# Refining a nanobody against a Mesotoga AB hydrolase-1 protein

The target was an AB hydrolase-1 domain-containing protein from an unclassified Mesotoga, possibly just one domain of it.

Target sequence: MKNSVLAVIALLSTSLFAQDVPELYSAPVKKVQVGEIEMAYKVFGKGSPLLMIAGYGSPLESWDPYVVSALSKEFTVIVFDNRGIGRSTTSNATPSIELFAKGAADLVRTIGFEKVSVMG

Starting nanobody, numbered sequentially along the chain: QVQLVESGGGLVQAGGSLRLSCAASGRTSSIFAMGWFRQAPGKEREIVGAIDWEEGSTYYADSVRGRVTISRDYAQNTVYLQMNSLKPEDTAVYYCAADIVYTLLEGLGEEDFDYWGQGTQVTVSS

Backbone model:
């Protein structure tokens, strides 16, 4: 029946477009000063804080947005651009794992979290 | 840490107006939204409204819509609550609150705010 099929297609289309922008994309970027650099991050969701550390050279948008959305239902998710990545700046400091780890830890404290779980 | 200090409370006649201020200090660069709440005697604390810190867009609870305005001075880290046409039922302790986690304004509830002020008393006499 033409009307029944059109109603189903319209309902599905409306639901997909109206409701499904992932928070990874729709949440605003914040920037804060962390030592010598400015670090860009997003934070959203409800629950215990979870810091998500992307692979080397990967900006915060590199995460699968639907995995992040699922996590945000159980955690307050923190995603960020590490030193020299995406919207974060860099400095003359020699790159090292210690420098990147310190930056991530300093970001967490700067935005107001004392303890976070970490995943990478 | 964010510290919030309310001021501007007091006694006002019904029909009058009052402006509350809330000064934020500490790590204020992480604030997404500021909110105003109130708690009347014997009642649960309820939202009055909220403001998106960066954009300045606002949300107001239905119980106060049209009678209050929230604004901010971004440079001074201060949010204001202008209340007009005050009624005795507006008598309450008014609290300022700050949210450091992104949520849409109309979806904000008490549990979404991370830092709270000590409150300022507003008393509206008939």
């Amino acid at each position: 029946m033409k009307n029944s099929v059109l109603a189903v297609i319209a309902l599905l289309s409306t639901s997909l477009f109206a409701q499904d922008v992932p928070e990874l994309y729709s949440a605003p970027v914040k920037k804060v000063q962390v030592g010598e650099i400015e670090m860009a991050y997003k934070v959203f969701g409800k629950g215990s804080p979870l810091l998500m550390i992307a692979g080397y050279g990967s900006p915060l948008e590199s995460w699968d947005p639907y995995v992040v959305s699922a996590l945000s239902k159980e955690f307050t998710v923190i995603v960020f651009d590490n030193r020299g990545i995406g919207r974060s700046t860099t400095s003359n400091a020699t790159p090292s794992i210690e420098l990147f780890a310190k930056g991530a830890a300093d970001l967490v404290r700067t935005i107001g979290f004392e303890k976070v779980s970490v995943m990478g | 840490q964010v510290q919030l200090v309310e001021s501007g409370g007091g006694l006002v006649q019904a029909g009058g107006s009052l402006r509350l201020s809330c000064a934020a200090s500490g790590r204020t660069s992480s604030i997404f939204a500021m909110g105003w709440f109130r708690q009347a005697p014997g009642k649960e604390r309820e939202i009055v409204g909220a403001i998106d810190w960066e954009e300045g867009s606002t949300y107001y609870a239905d119980s106060v819509r049209g009678r209050v305005t929230i604004s901010r001075d971004y440079a001074q880290n201060t949010v204001y609550l202008q209340m007009n046409s005050l009624k005795p039922e507006d008598t309450a302790v008014y609290y300022c609150a700050a949210d450091i986690v992104y949520t849409l304004l109309e979806g904000l509830g008490e549990e979404d705010f991370d830092y709270w002020g000590q409150g300022t008393q507003v008393t509206v006499s008939s």

All structures and binding effects described here were predicted by computation, and none was measured.

## CDR1 and the end of CDR3

The first variant, S29Q/Y115R, ranked about level with the starting design, which remained the reference, the best design so far. In the binder's CDR1, S29 had used its backbone to form a hydrogen bond with target K30. The longer Q29 kept this bond, packed against target V32 and hydrogen-bonded to the backbone of target Q33. At the end of CDR3, Y115 had only grazed target G112, whereas R115 formed a hydrogen bond with its backbone. A salt bridge between binder E111 and target K46 disappeared, perhaps offsetting these additions.

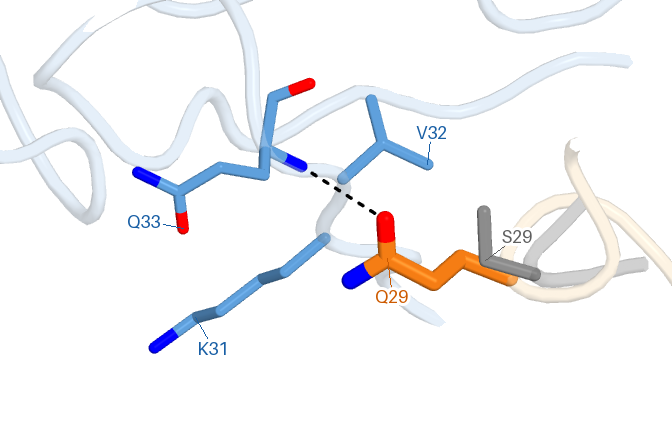
The S29Q replacement beside target K31, V32 and Q33, with the old side chain in gray, the new one in orange and target residues in blue. The close-ups each come from a single predicted structure, whose polar contacts are dashed; a bond that most other predictions lack is treated as absent in the text.

S29F/D112N ranked far worse. No reliable binding pose emerged, so the new contacts could not be read. Phenylalanine put a bulky ring where a small serine had bonded to target K30 through its backbone, and asparagine removed the charge behind the salt bridge from binder D112, in CDR3, to target K46. Either replacement could have been responsible.

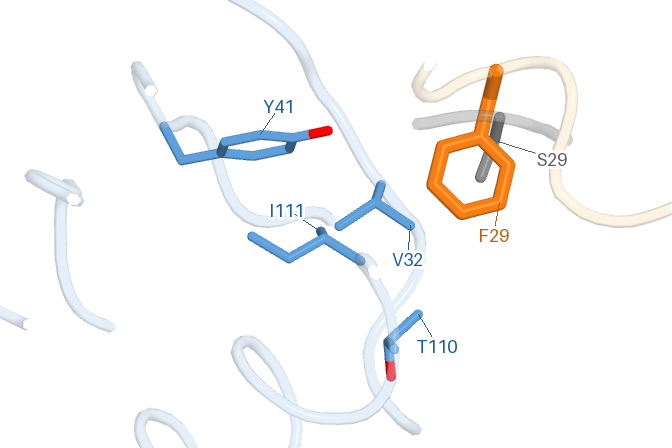
The S29F replacement with target V32, Y41, T110 and I111.

I31Y, in CDR1, was predicted to boost binding and became the reference. Both isoleucine and tyrosine bonded to target K30 through the backbone, and the ring found no partner on the target. The hydrogen bond from binder Q1 to target E114 and the salt bridge from binder E111 to target K46 were even lost. The contacts therefore did not explain the gain, although tyrosine may have favored a useful loop shape.

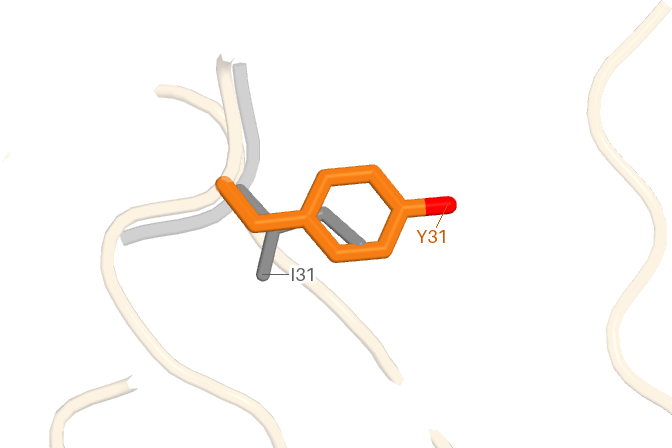
The I31Y replacement, with no target residue near enough to be drawn.

With S29V, the modelled interface deteriorated sharply, and the nanobody could not be placed with confidence. Valine could in principle have made the same backbone bond to target K30 as serine. However, it branches close to the main chain and has no polar group, so it may have crowded the site or strained the loop. The unbranched start of a glutamine side chain would pose less of a problem.

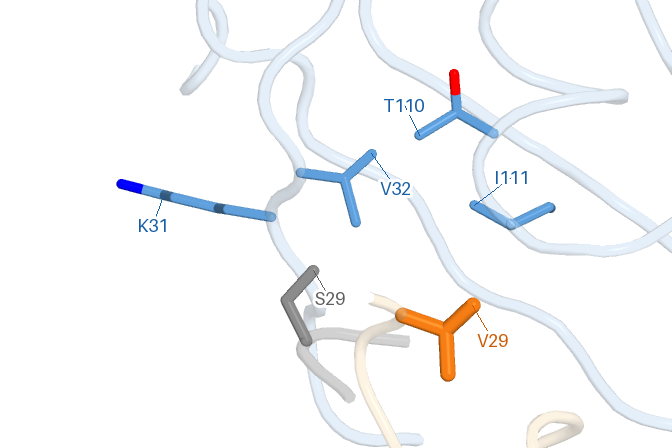
The S29V replacement laid onto the earlier design's pose, with target K31, V32, T110 and I111.

## CDR3 and the neighboring CDR1 loop

V101A was predicted to diminish binding greatly. V101, in CDR3, had packed against target V43, F44 and T76, a largely hydrophobic patch on the strands. The alanine variant had no dependable pose. Removing two methyl groups probably left too little side chain to cover this patch and exclude water.

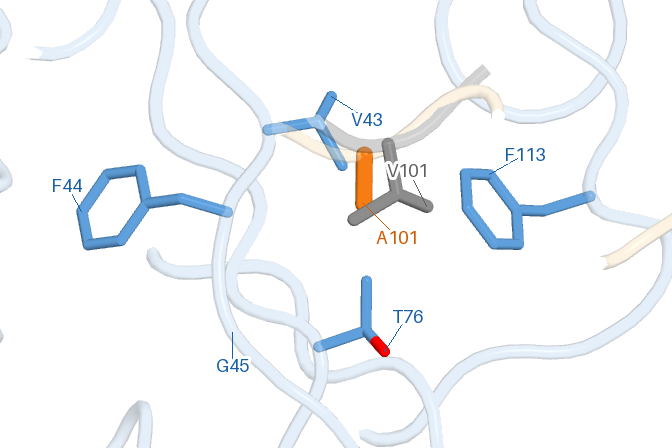
The V101A replacement with target V43, F44, G45, T76 and F113.

D112G also ranked far below the reference and gave no trustworthy pose. With the bridge from binder E111 absent in the reference, D112 had supplied the remaining salt bridge to target K46. Glycine removed that carboxylate and made the backbone more flexible, and both changes could have loosened the loop's hold.

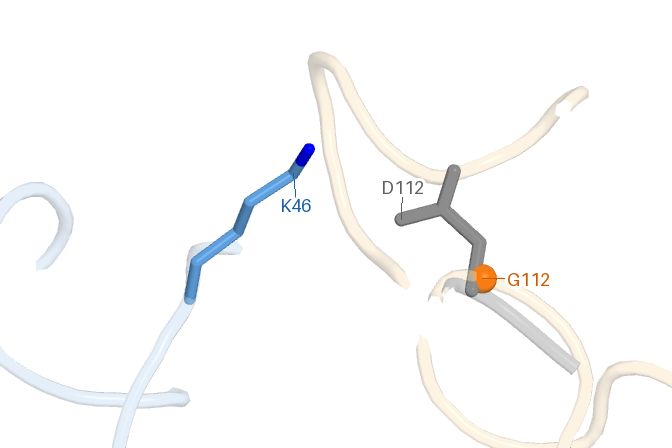
The D112G replacement laid onto the earlier design's pose, with target K46.

Back in CDR1, Y31L ranked worse, though less dramatically. Leucine preserved the backbone hydrogen bond to target K30, so the contacts again offered no explanation. Tyrosine had now outranked two aliphatic residues, which suggested that its ring or hydroxyl helped indirectly, perhaps within the nanobody itself.

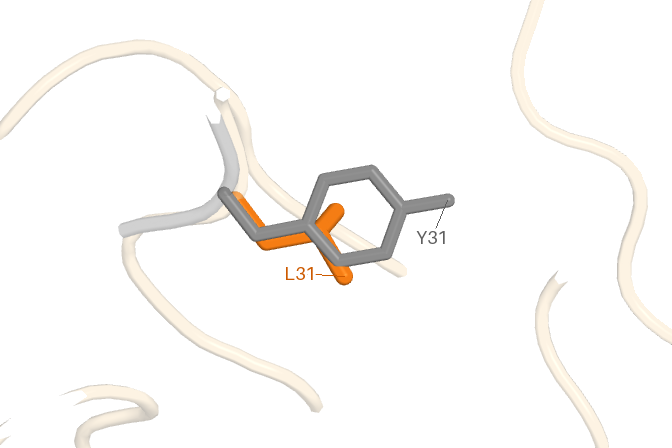
The Y31L replacement, with no target residue within drawing range.

The CDR3 replacement I100T made the modelled interface deteriorate severely. I100 had packed against target G112 and F113, whereas the smaller, more polar threonine merely brushed target V43. Binder S30 also lost its packing and hydrogen bond with target I111, and the return of the salt bridge from binder E111 to target K46 did not compensate. The hydrophobic bulk of I100 thus appeared to help seat both loops against this stretch of the target.

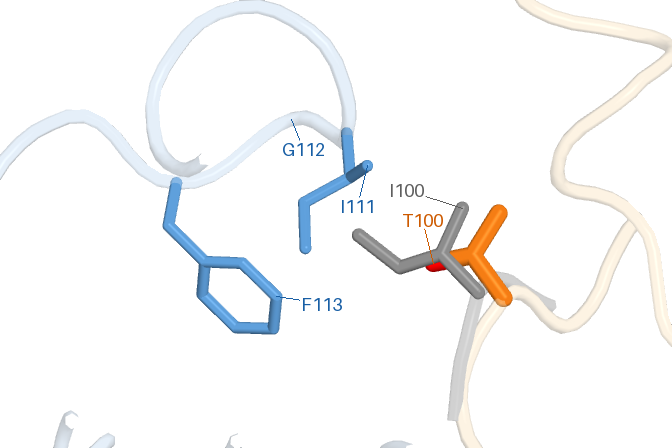
The I100T replacement with target I111, G112 and F113.

For D112S, the prediction was greatly diminished binding, with no credible pose. Serine is small and polar and leaves the backbone less flexible than glycine does, but it cannot form a salt bridge with target K46. The similar results for serine and glycine pointed to the lost negative charge as the likely cause, a reading also consistent with the earlier variant containing asparagine.

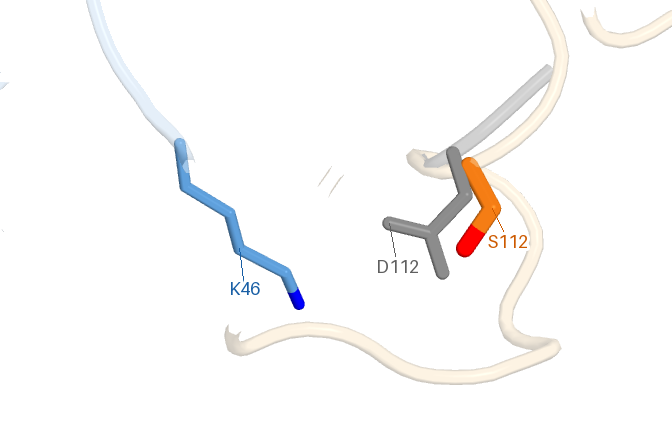
The D112S replacement laid onto the earlier design's pose, with target K46.

## The start of CDR1

R27K left the ranking essentially unchanged and was not carried forward. In the reference, R27 had packed against target T110, near the end of a helix. Lysine kept the positive charge but made only glancing contact with target Q33 and T110, while binder E111 regained its salt bridge to target K46. Either these changes balanced or the arginine's packing had contributed little.

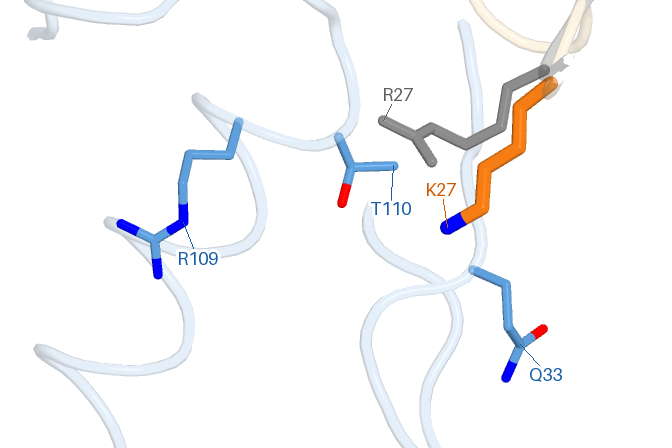
The R27K replacement with target Q33, R109 and T110.

## Backbone and ring contacts in both loops

S29N/V101P ranked far worse and yielded no convincing pose. Asparagine placed an amide closer to the main chain than glutamine had, at the position bonded to target K30. Proline replaced the valine that covered target V43, F44 and T76, and would also have constrained the CDR3 backbone. Single replacements had already shown both positions to be sensitive, so the loss could not be assigned to either.

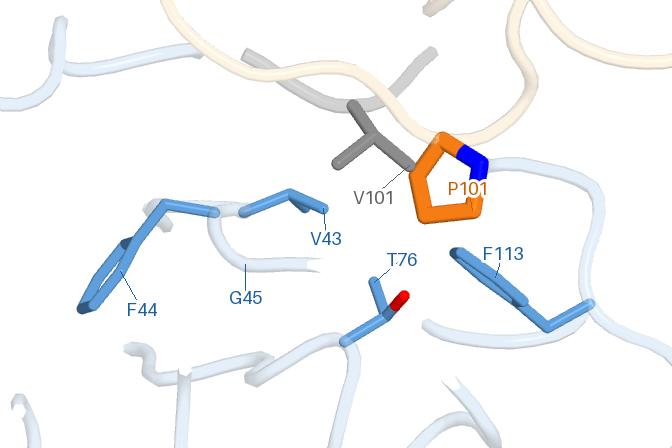
The V101P replacement with target V43, F44, G45, T76 and F113.

Y115L was predicted to diminish binding substantially. Locally, leucine packed against target G112, which tyrosine had scarcely reached, and binder Q1 gained packing against target E114. But the whole pose shifted: binder S29 lost its backbone bond to target K30, and binder S30 lost its hydrogen bond and packing with target I111. Closer contact at the end of CDR3 seemed to have come at the expense of CDR1. Tyrosine and the earlier arginine, both long with polar tips, had caused no such shift.

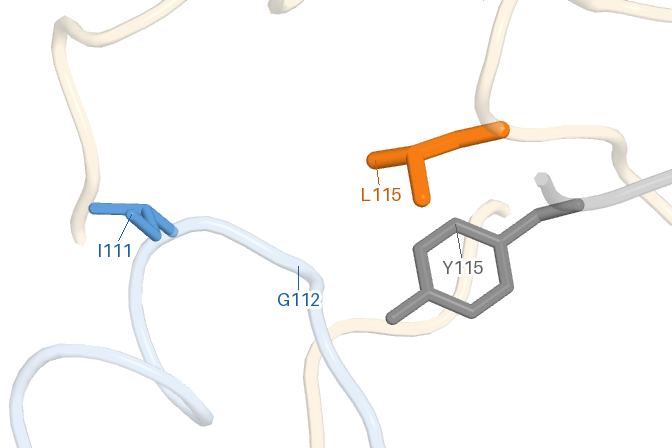
The Y115L replacement with target I111 and G112.

Under Y31P, the modelled interface deteriorated so much that no pose could be trusted. Tyrosine, isoleucine and leucine had all supported the backbone hydrogen bond to target K30. Proline lacks a backbone NH and restricts the angles of the main chain, so it may have abolished that bond or bent CDR1 away from its binding shape.

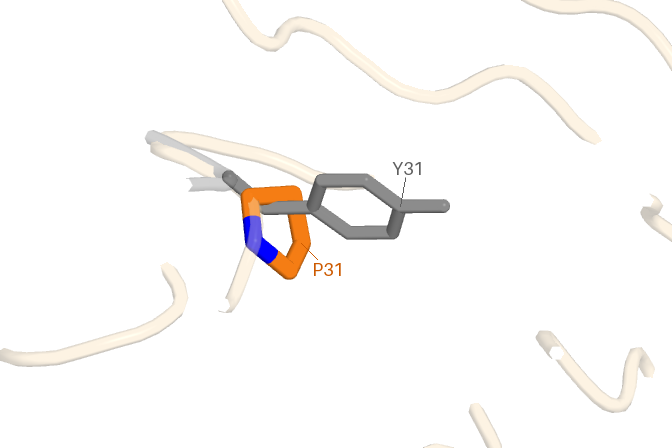
The Y31P replacement laid onto the earlier design's pose, with no target residue near enough to be drawn.

R27L/Y102F fell far below the reference in rank, again without a reliable pose. Leucine removed the charge and reach of R27, which had rested on target T110. In CDR3, Y102 had packed against target A27, P28 and F44 and formed a backbone-to-backbone hydrogen bond with target V43. Phenylalanine kept the ring but lacked the hydroxyl. Since neither replacement was tried alone, the result did not establish whether the charge, the hydroxyl or both mattered.

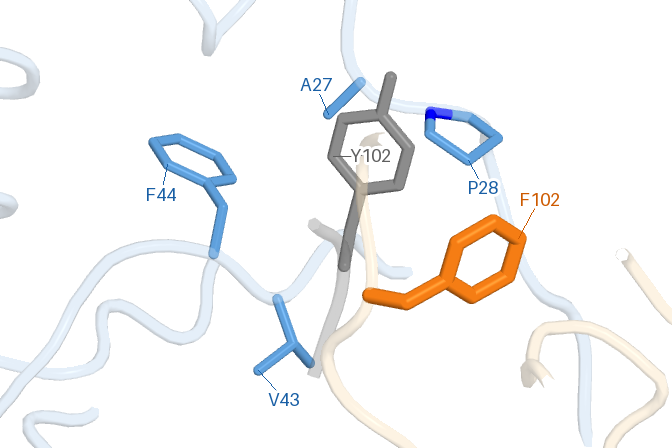
The Y102F replacement laid onto the earlier design's pose, with target A27, P28, V43 and F44.

## The middle of CDR3

G107E ranked better and was added to I31Y in the new reference. Neither glycine nor glutamate made a persistent contact with the target, so direct interactions did not account for the gain. Replacing glycine may have reduced the flexibility of the long loop. The added negative charge might also have suited a target surface bearing several lysines.

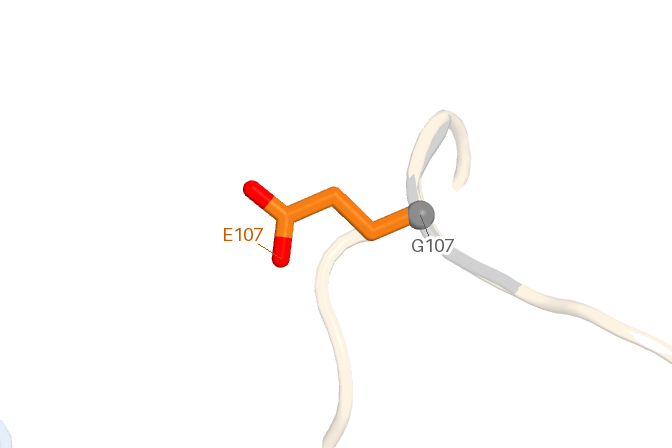
The G107E replacement, with no target residue close enough to be shown.

## CDR1 along the target strand

S30L produced no appreciable change in the modelled interface, and serine was retained. In this comparison, both residues packed against target I111. The larger hydrophobic side chain found no additional partner, which suggested that position 30 had room for bulk but gained little from it.

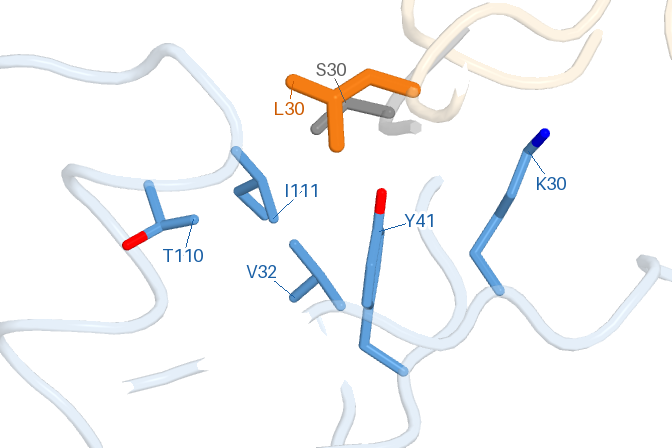
The S30L replacement with target K30, V32, Y41, T110 and I111.

S29Q/F32M was predicted to boost binding, and both replacements were kept. As before, Q29 preserved the backbone bond to target K30 while adding packing against V32 and a hydrogen bond to the backbone of Q33. Binder F32 had packed against target P28, K30 and V43, whereas the slimmer, more flexible methionine touched only K30. Binder I100 also gained packing against target I111. Methionine may have let the loops settle more closely, but the credit belonged to the pair, since neither replacement was tested alone.

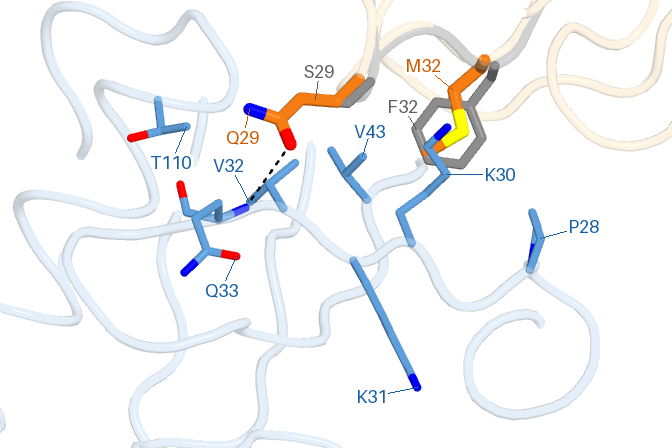
The S29Q/F32M replacements with target P28, K30, K31, V32, Q33, V43 and T110.

## What the predictions favor on this target

The best design overall was S29Q/I31Y/F32M/G107E. It ranked far better than the starting nanobody, and its interface was predicted with confidence.

Final sequence: QVQLVESGGGLVQAGGSLRLSCAASGRTQSYMAMGWFRQAPGKEREIVGAIDWEEGSTYYADSVRGRVTISRDYAQNTVYLQMNSLKPEDTAVYYCAADIVYTLLEELGEEDFDYWGQGTQVTVSS

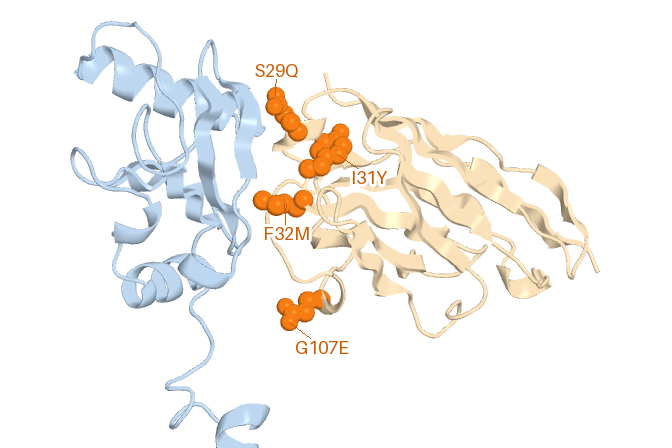
The whole final complex, with the target in pale blue, the binder in pale orange and the side chains that differ from the start as orange spheres.

The predictions favored a hydrophobic center in CDR3, with binder I100 against target I111, G112 and F113, and binder V101 against target V43, F44 and T76. Beside them, binder Y102 covered target A27, P28 and F44 and paired with the backbone of V43. Acidic side chains met the target's lysines: binder D112 at K46 and the untested CDR2 residue E54 at K30.

In CDR1, the preferred arrangement kept backbone bonds from positions 29 and 31 to target K30, with a long, polar glutamine at 29 accompanied by methionine at 32. Tyrosine at 31 and glutamate at 107 were favored without any side-chain contact with the target. There was some latitude at 27, for arginine or lysine, and at 30, for serine or leucine.

The predictions argued against smaller side chains at 100 and 101, loss of the charge at 112, valine at 29, proline or an aliphatic residue at 31, and leucine at 115, whose extra local packing came with the loss of CDR1 contacts.